Scientist: The target is a nucleotidyltransferase from Adonisia turfae: MGTAQSLSNTSEKKILTHKAVAASIQENLQSIQSFDVKSLELFGSVARNEATESSDLDFLVDFNSPATFDRYMDLKFFLENLFKCPIDLVTKRSLKPALQATVLKEAIRVA

The starting nanobody, numbered sequentially like the target, is: EVQLVESGGGLVQAGGSLRLSCVASGITLGKNQAAWYRQPPGNERDWVATIFKRYTAYADSVKGRFTVSRDNAKNTLYLQMNSLEPEDTATYYCWDGDSDIWGQGTLVTVSS

Structure prediction before any mutation:
Amino acid sequence: MGTAQSLSNTSEKKILTHKAVAASIQENLQSIQSFDVKSLELFGSVARNEATESSDLDFLVDFNSPATFDRYMDLKFFLENLFKCPIDLVTKRSLKPALQATVLKEAIRVA
Amino acid sequence: EVQLVESGGGLVQAGGSLRLSCVASGITLGKNQAAWYRQPPGNERDWVATIFKRYTAYADSVKGRFTVSRDNAKNTLYLQMNSLEPEDTATYYCWDGDSDIWGQGTLVTVSS
């Protein structure tokens, strides 16, 4: 069996899928839980598999205790670094209950 | 200057319809959240409806009768109000959740 050396060009992942996002979150679950996260749901275009390369990632978060500005921002920066795209991080408690229910019907729990 | 300007209020008989508009200038209205509130005479301001991205939600008292929507090209939030009742009489306010800016309101009077 002969050996051949091939040159490979770097391939970019172009569009995030909700499956890829969920897998990455699971690989980093310990870090995410260190921010006191009770739940994390993916919503928006990525959750619907309608994302483009320019799409934000939309997450709905609930913390075990009332969120501080620092904890919220630390999680947001962690996710931006993990996914290399803008993150729209929304706390569940900032939404009216009826609106929260509507968003959660289409959301995917990722943590 | 950042402004939200509501219009479309007026006097209408019970069972009638009105469409309120809220035009924003100086900001992009409701990138994340925008809402309608109302203040009945002598009462506190009550939530009516919210639009958040593609999602909408309504106060129980207006479900099925009111519809919130927006036109991004016109930077305008709408409230379609059908089957109006005298209890809907209020000053209606537009709110932009991203900037926490309110309009000055438009009066809706529903007569029996």

Colleague: All structures and binding changes here are computed predictions, unconfirmed by measurement.

Scientist: Hypothetically, would changing the binder's F to L at position 52 and K to Q at position 53 make binding worse or better?

Colleague: Worse, by prediction. In CDR2, F52 nestles against the target's hydrophobic F43, V90, L95, L99 and V103, while K53 forms salt bridges with target D58 and D88. A smaller side chain and a lost charge could weaken both contacts, but the variant has no reliable pose to check.

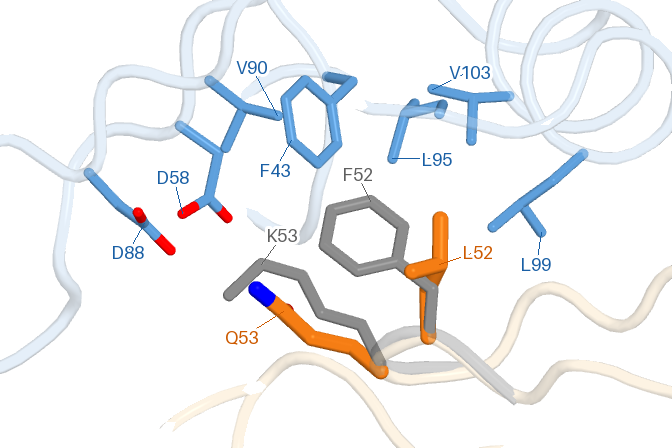
F to L at 52 and K to Q at 53 overlaid on the earlier pose, with old side chains gray, new ones orange, and target residues, including F43 and D58, blue. Each close-up shows one of several predicted models, with close polar atoms joined by dashes; a bond that most other predictions lack is treated as absent in the text.

Scientist: How would you describe the impact of that pair plus G to K at position 30?

Colleague: Negative, the predictions say. Binder G30, in CDR1, has no stable contact, and adding lysine there still leaves the binding mode uncertain. The starting design remains the current lead.

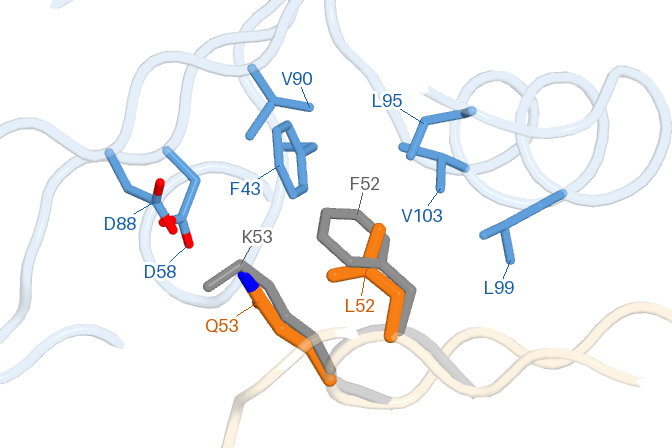
F to L at 52 and K to Q at 53, overlaid on the earlier pose near target F43, D58 and D88.

Scientist: Are N to R at position 32, R to Q at 54 and A to Y at 57 good or bad news?

Colleague: Bad news: predicted binding suffers. Binder N32 makes no steady contact, R54 lies against the target's similarly charged R48, and A57 rests on target A98 and L99. Tyrosine might crowd that helix, though without a dependable pose the cause stays open.

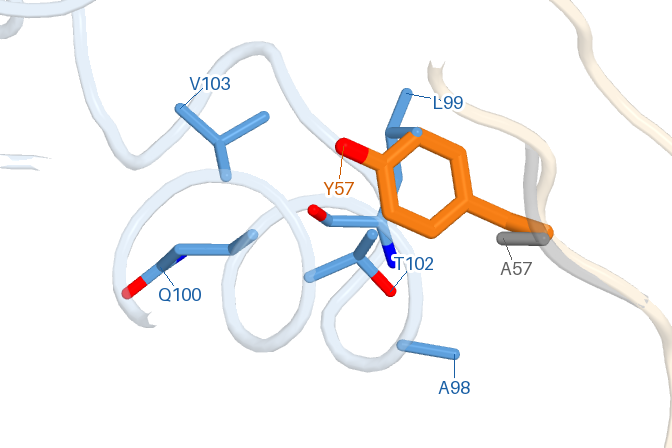
A to Y at 57, overlaid on the earlier pose near target A98 and L99.

Scientist: Would Q to N at position 33 and T to S at 50 weaken or strengthen binding?

Colleague: Strengthen it, as modelled. Binder Q33 only grazes the target, whereas the shorter N33 hydrogen-bonds to the backbone of target S94 and packs against L95. Position 50 brushes target K96 and L99 either way. A better-placed amide is a plausible reason, and both mutations enter the current lead.

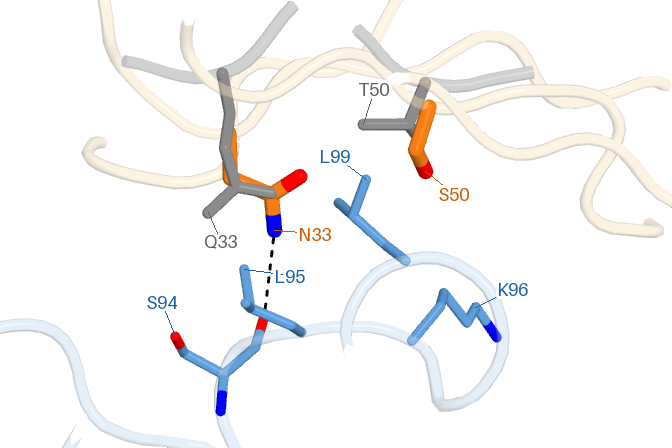
Q to N at 33 and T to S at 50, beside target S94, L95, K96 and L99.

Scientist: What is the impact of N to E at position 33, K to P at 53 and R to L at 54?

Colleague: Strongly negative in the prediction, with no trustworthy pose. The replaced side chains supply the hydrogen bond to target S94 and salt bridges to D58, D88 and, in this lead, E106. Proline may also distort CDR2.

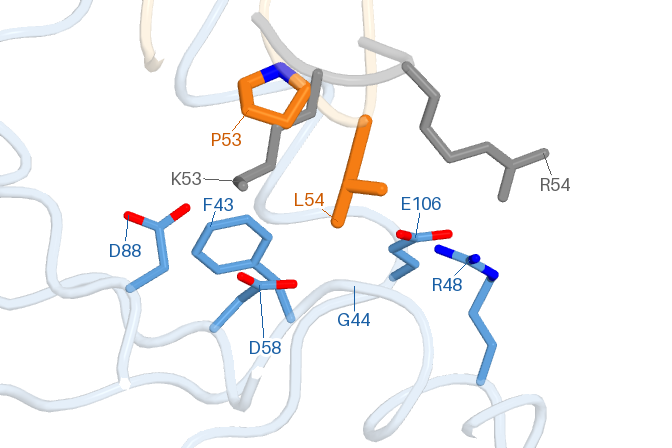
R to L at 54 and K to P at 53, overlaid on the earlier pose near target R48, D58, D88 and E106.

Scientist: What's the news on A to L at position 34, F to L at 52 and K to Q at 53?

Colleague: Predicted binding suffers badly. Binder A34 has no lasting contact, while the other mutations again shrink a hydrophobic side chain and remove the charge facing target D58 and D88. The variant cannot be placed reliably.

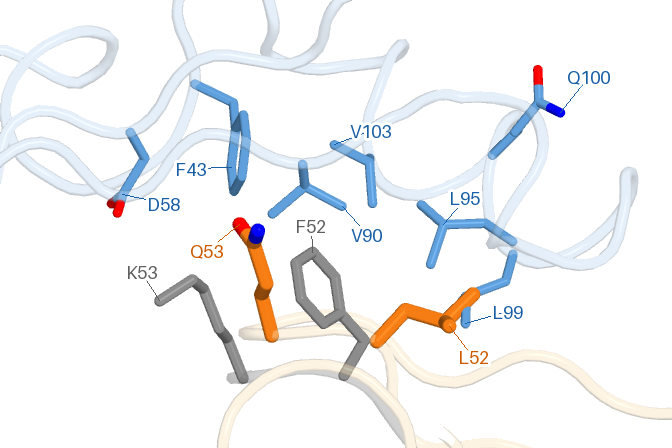
F to L at 52 and K to Q at 53, overlaid on the earlier pose near target F43, D58 and L99.

Scientist: Would S to T at position 50 and S to G at 99 make this binder worse or better?

Colleague: Far worse, by prediction, and the pose becomes uncertain. Binder S50 only skims target K96 and L99, and binder S99, in CDR3, has no steady contact, so the contacts don't explain a loss this large.

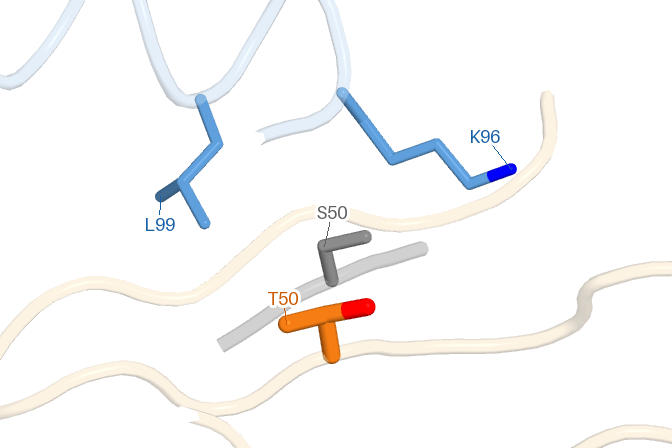
S to T at 50, beside target K96 and L99.

Scientist: How would you describe the effect of N to E at position 33 with S to T at 50?

Colleague: Negative, as computed. Binder T50 now packs against target L99, but E33 loses the S94 hydrogen bond and L95 packing, merely brushing K96. Glutamate lacks asparagine's hydrogen-bond donor, which may matter beside that backbone.

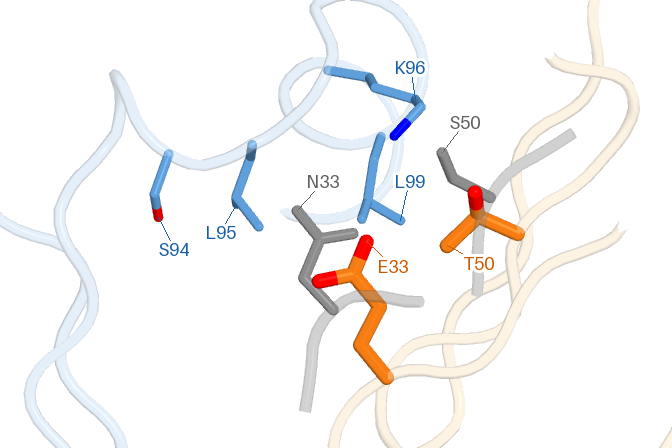
N to E at 33 and S to T at 50, beside target S94, L95, K96 and L99.

Scientist: Frankly, is S to T at position 50 with D to N at 100 good or bad news?

Colleague: Very bad: expected binding drops sharply, and no clear pose emerges. Binder D100 has no stable target contact and S50 only light ones, so the contacts offer little explanation.

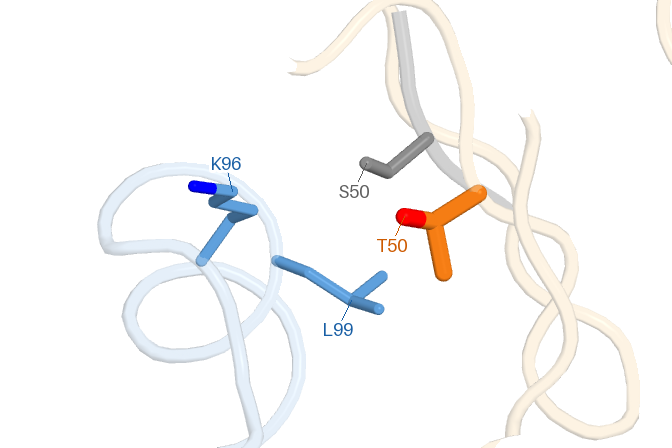
S to T at 50, near target K96 and L99.

Scientist: Would combining N to E at position 33, S to T at 50 and S to G at 99 hurt or help?

Colleague: It hurts predicted binding. Binder E33 loses hold of target S94 and L95, T50 touches only lightly, and G99 makes no steady contact. Every trial restoring threonine has lost ground, but always alongside another mutation.

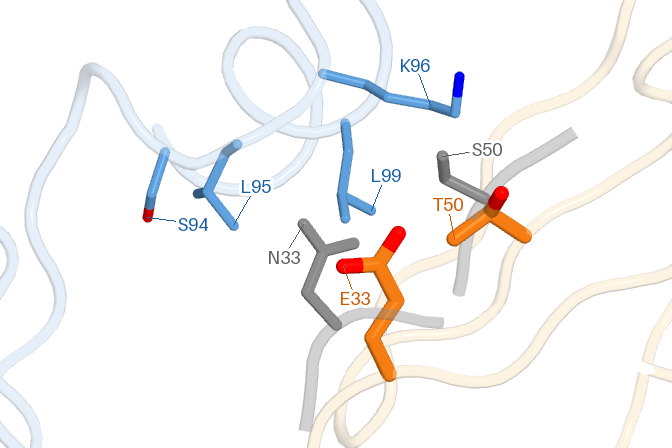
N to E at 33 and S to T at 50, near target S94, L95 and L99.

Scientist: What impact do R to G at position 54, T to S at 56 and A to I at 57 have?

Colleague: A strongly negative one, as modelled, with no convincing pose. Glycine removes the binder's salt bridge to target E106 and may loosen the loop, while isoleucine may crowd target A98 and L99. Binder T56 bonds to target T102 through its own backbone, which serine could in principle preserve.

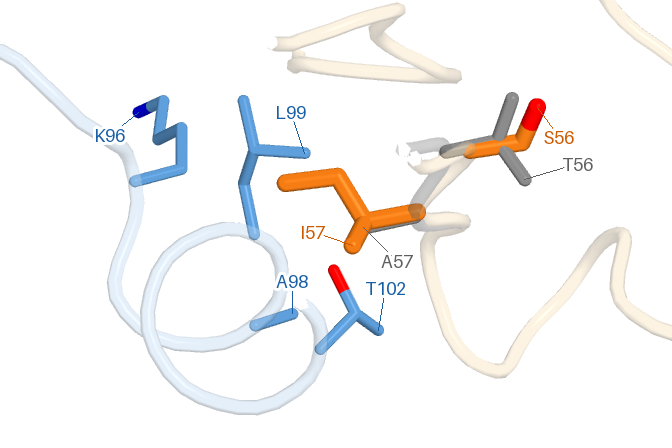
A to I at 57 and T to S at 56, overlaid on the earlier pose near target A98, L99 and T102.

Scientist: Are G to K at position 30, K to Q at 53 and D to R at 98 good or bad news?

Colleague: Good news: predicted binding rises, and all three join the current lead. Binder Q53 trades lysine's two salt bridges and its packing on target F43 for a hydrogen bond to D58, so that acidic site apparently accepts a neutral donor. Neither K30 nor R98 steadily touches the target, leaving the gain unexplained by contacts.

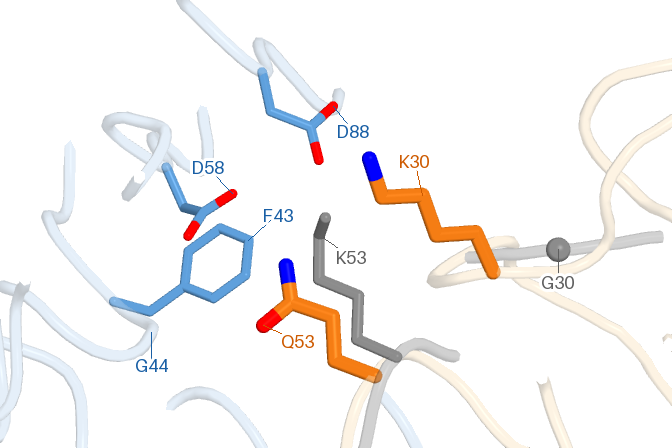
K to Q at 53 and G to K at 30, with target F43, D58 and D88.

Scientist: Would N to R at position 33, Y to E at 55 and T to V at 56 make binding worse or better?

Colleague: Far worse, by prediction, with no settled pose. Binder Y55 lies against target F43, T102, V103 and E106; glutamate removes the ring and could repel E106. Arginine may also be too long to keep the bond to target S94. Binder T56 has only glancing contacts to lose.

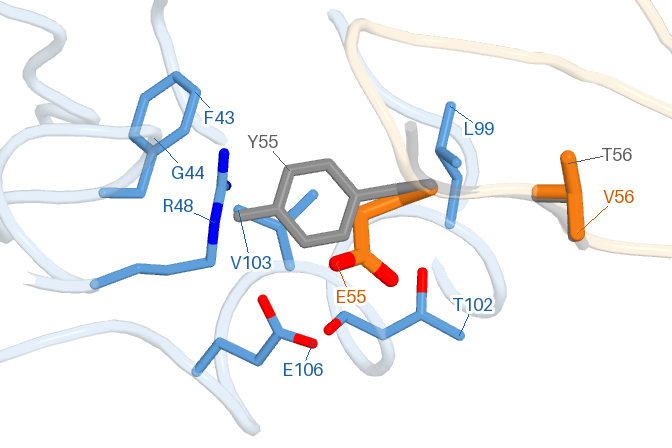
Y to E at 55 and T to V at 56, overlaid on the earlier pose near target F43, T102 and E106.

Scientist: How would you describe the impact of A to L at position 34, F to L at 52 and S to Y at 99?

Colleague: Positive, as computed, making this the current lead. Binder L52 keeps target F43, L95 and L99 but loses V90 and V103, while binder Y55 gains a hydrogen bond to target R48. Binder L34 and Y99 make no stable contact. Perhaps CDR2 settles differently, though no single mutation earns the credit. Both leucines appeared in earlier losses, so their context seems to matter.

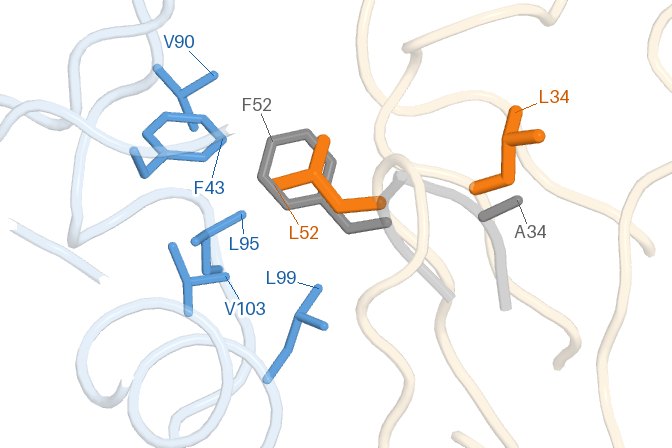
F to L at 52 and A to L at 34, with target F43, L95 and L99.

Scientist: What's the news on N to E at position 33, L to F at 52 and Q to R at 53?

Colleague: Predicted binding suffers greatly. Binder F52 regains target V90, and R53 forms salt bridges with D58 and D88. However, binder E33 exchanges its S94 and L95 contacts for packing on L99, and Y55 loses its bond to target R48. Added salt bridges evidently don't guarantee a better design.

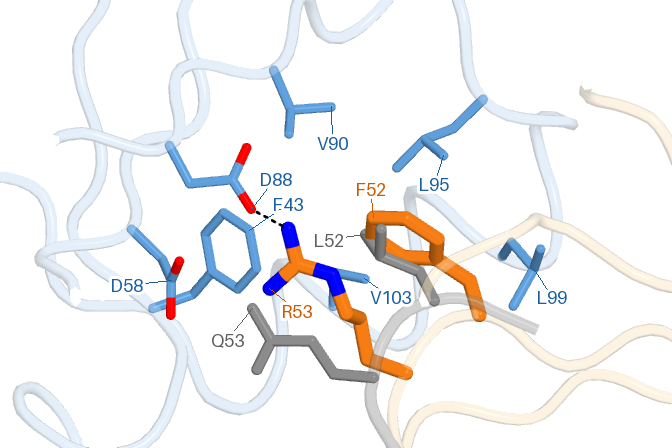
L to F at 52 and Q to R at 53, beside target F43, D58, D88 and V90.

Scientist: Would K to H at position 31, Y to E at 55 and T to S at 56 weaken or strengthen binding?

Colleague: Weaken it greatly, as modelled. Binder K31's salt bridges to target D56 and D58 give way to histidine's hydrogen bonds and packing with D56 and D88. Binder E55 still touches target T102 and V103, but loses F43 and the hydrogen bonds to G44, R48 and E106, and puts negative charge near E106. Position 56 stays peripheral, so the other two mutations are likelier causes.

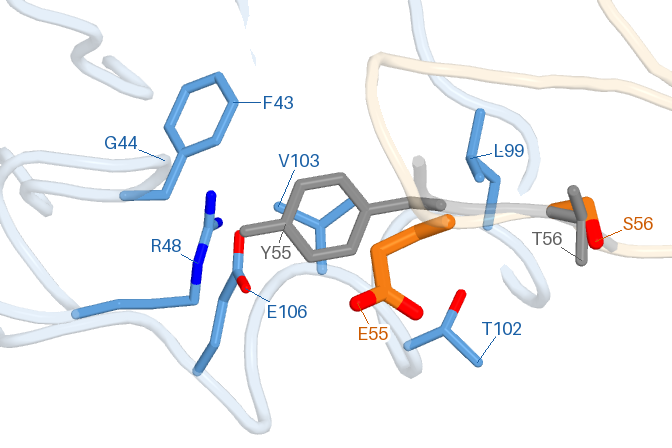
Y to E at 55 and T to S at 56, beside target F43, G44, R48 and E106.

Scientist: Which design comes out best overall?

Colleague: The current lead, carrying K30, N33, L34, S50, L52, Q53, R98 and Y99. It has a confidently modelled interface and is predicted to bind far better than the start: EVQLVESGGGLVQAGGSLRLSCVASGITLKKNNLAWYRQPPGNERDWVASILQRYTAYADSVKGRFTVSRDNAKNTLYLQMNSLEPEDTATYYCWDGRYDIWGQGTLVTVSS

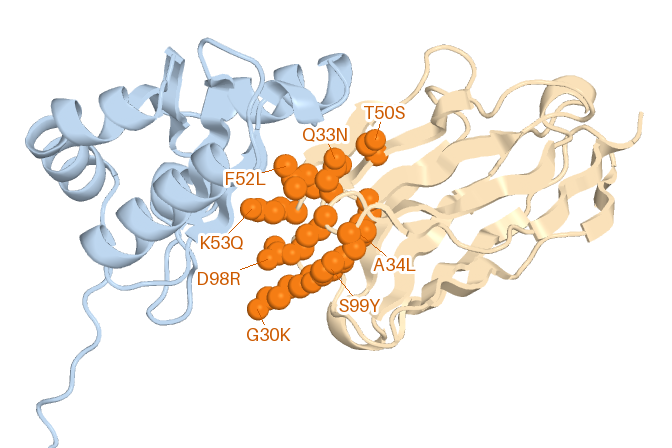
The final complex, with the target pale blue, the binder pale orange and side chains that differ from the start as orange spheres.

Scientist: So what does this target want from a binder?

Colleague: The predictions favor hydrophobic CDR2 contacts surrounded by well-placed polar groups. Binder L52 covers target F43, L95 and L99, while Y55 combines ring packing with hydrogen bonds to target R48, E106 and the G44 backbone. The target's acidic D56 and D58 suit a positive K31, with neutral Q53 also bonding to D58. The short amide of binder N33 reaches the backbone of target S94. Small S50 and A57 fit against target L99, and framework Y37 and W47 rest on target K96.

The predictions disfavor designs with glutamate at binder position 33 or 55, bulk at 57, or threonine at 50. These mutations were only tried in combinations, so each preference is an inference that may depend on the surrounding sequence.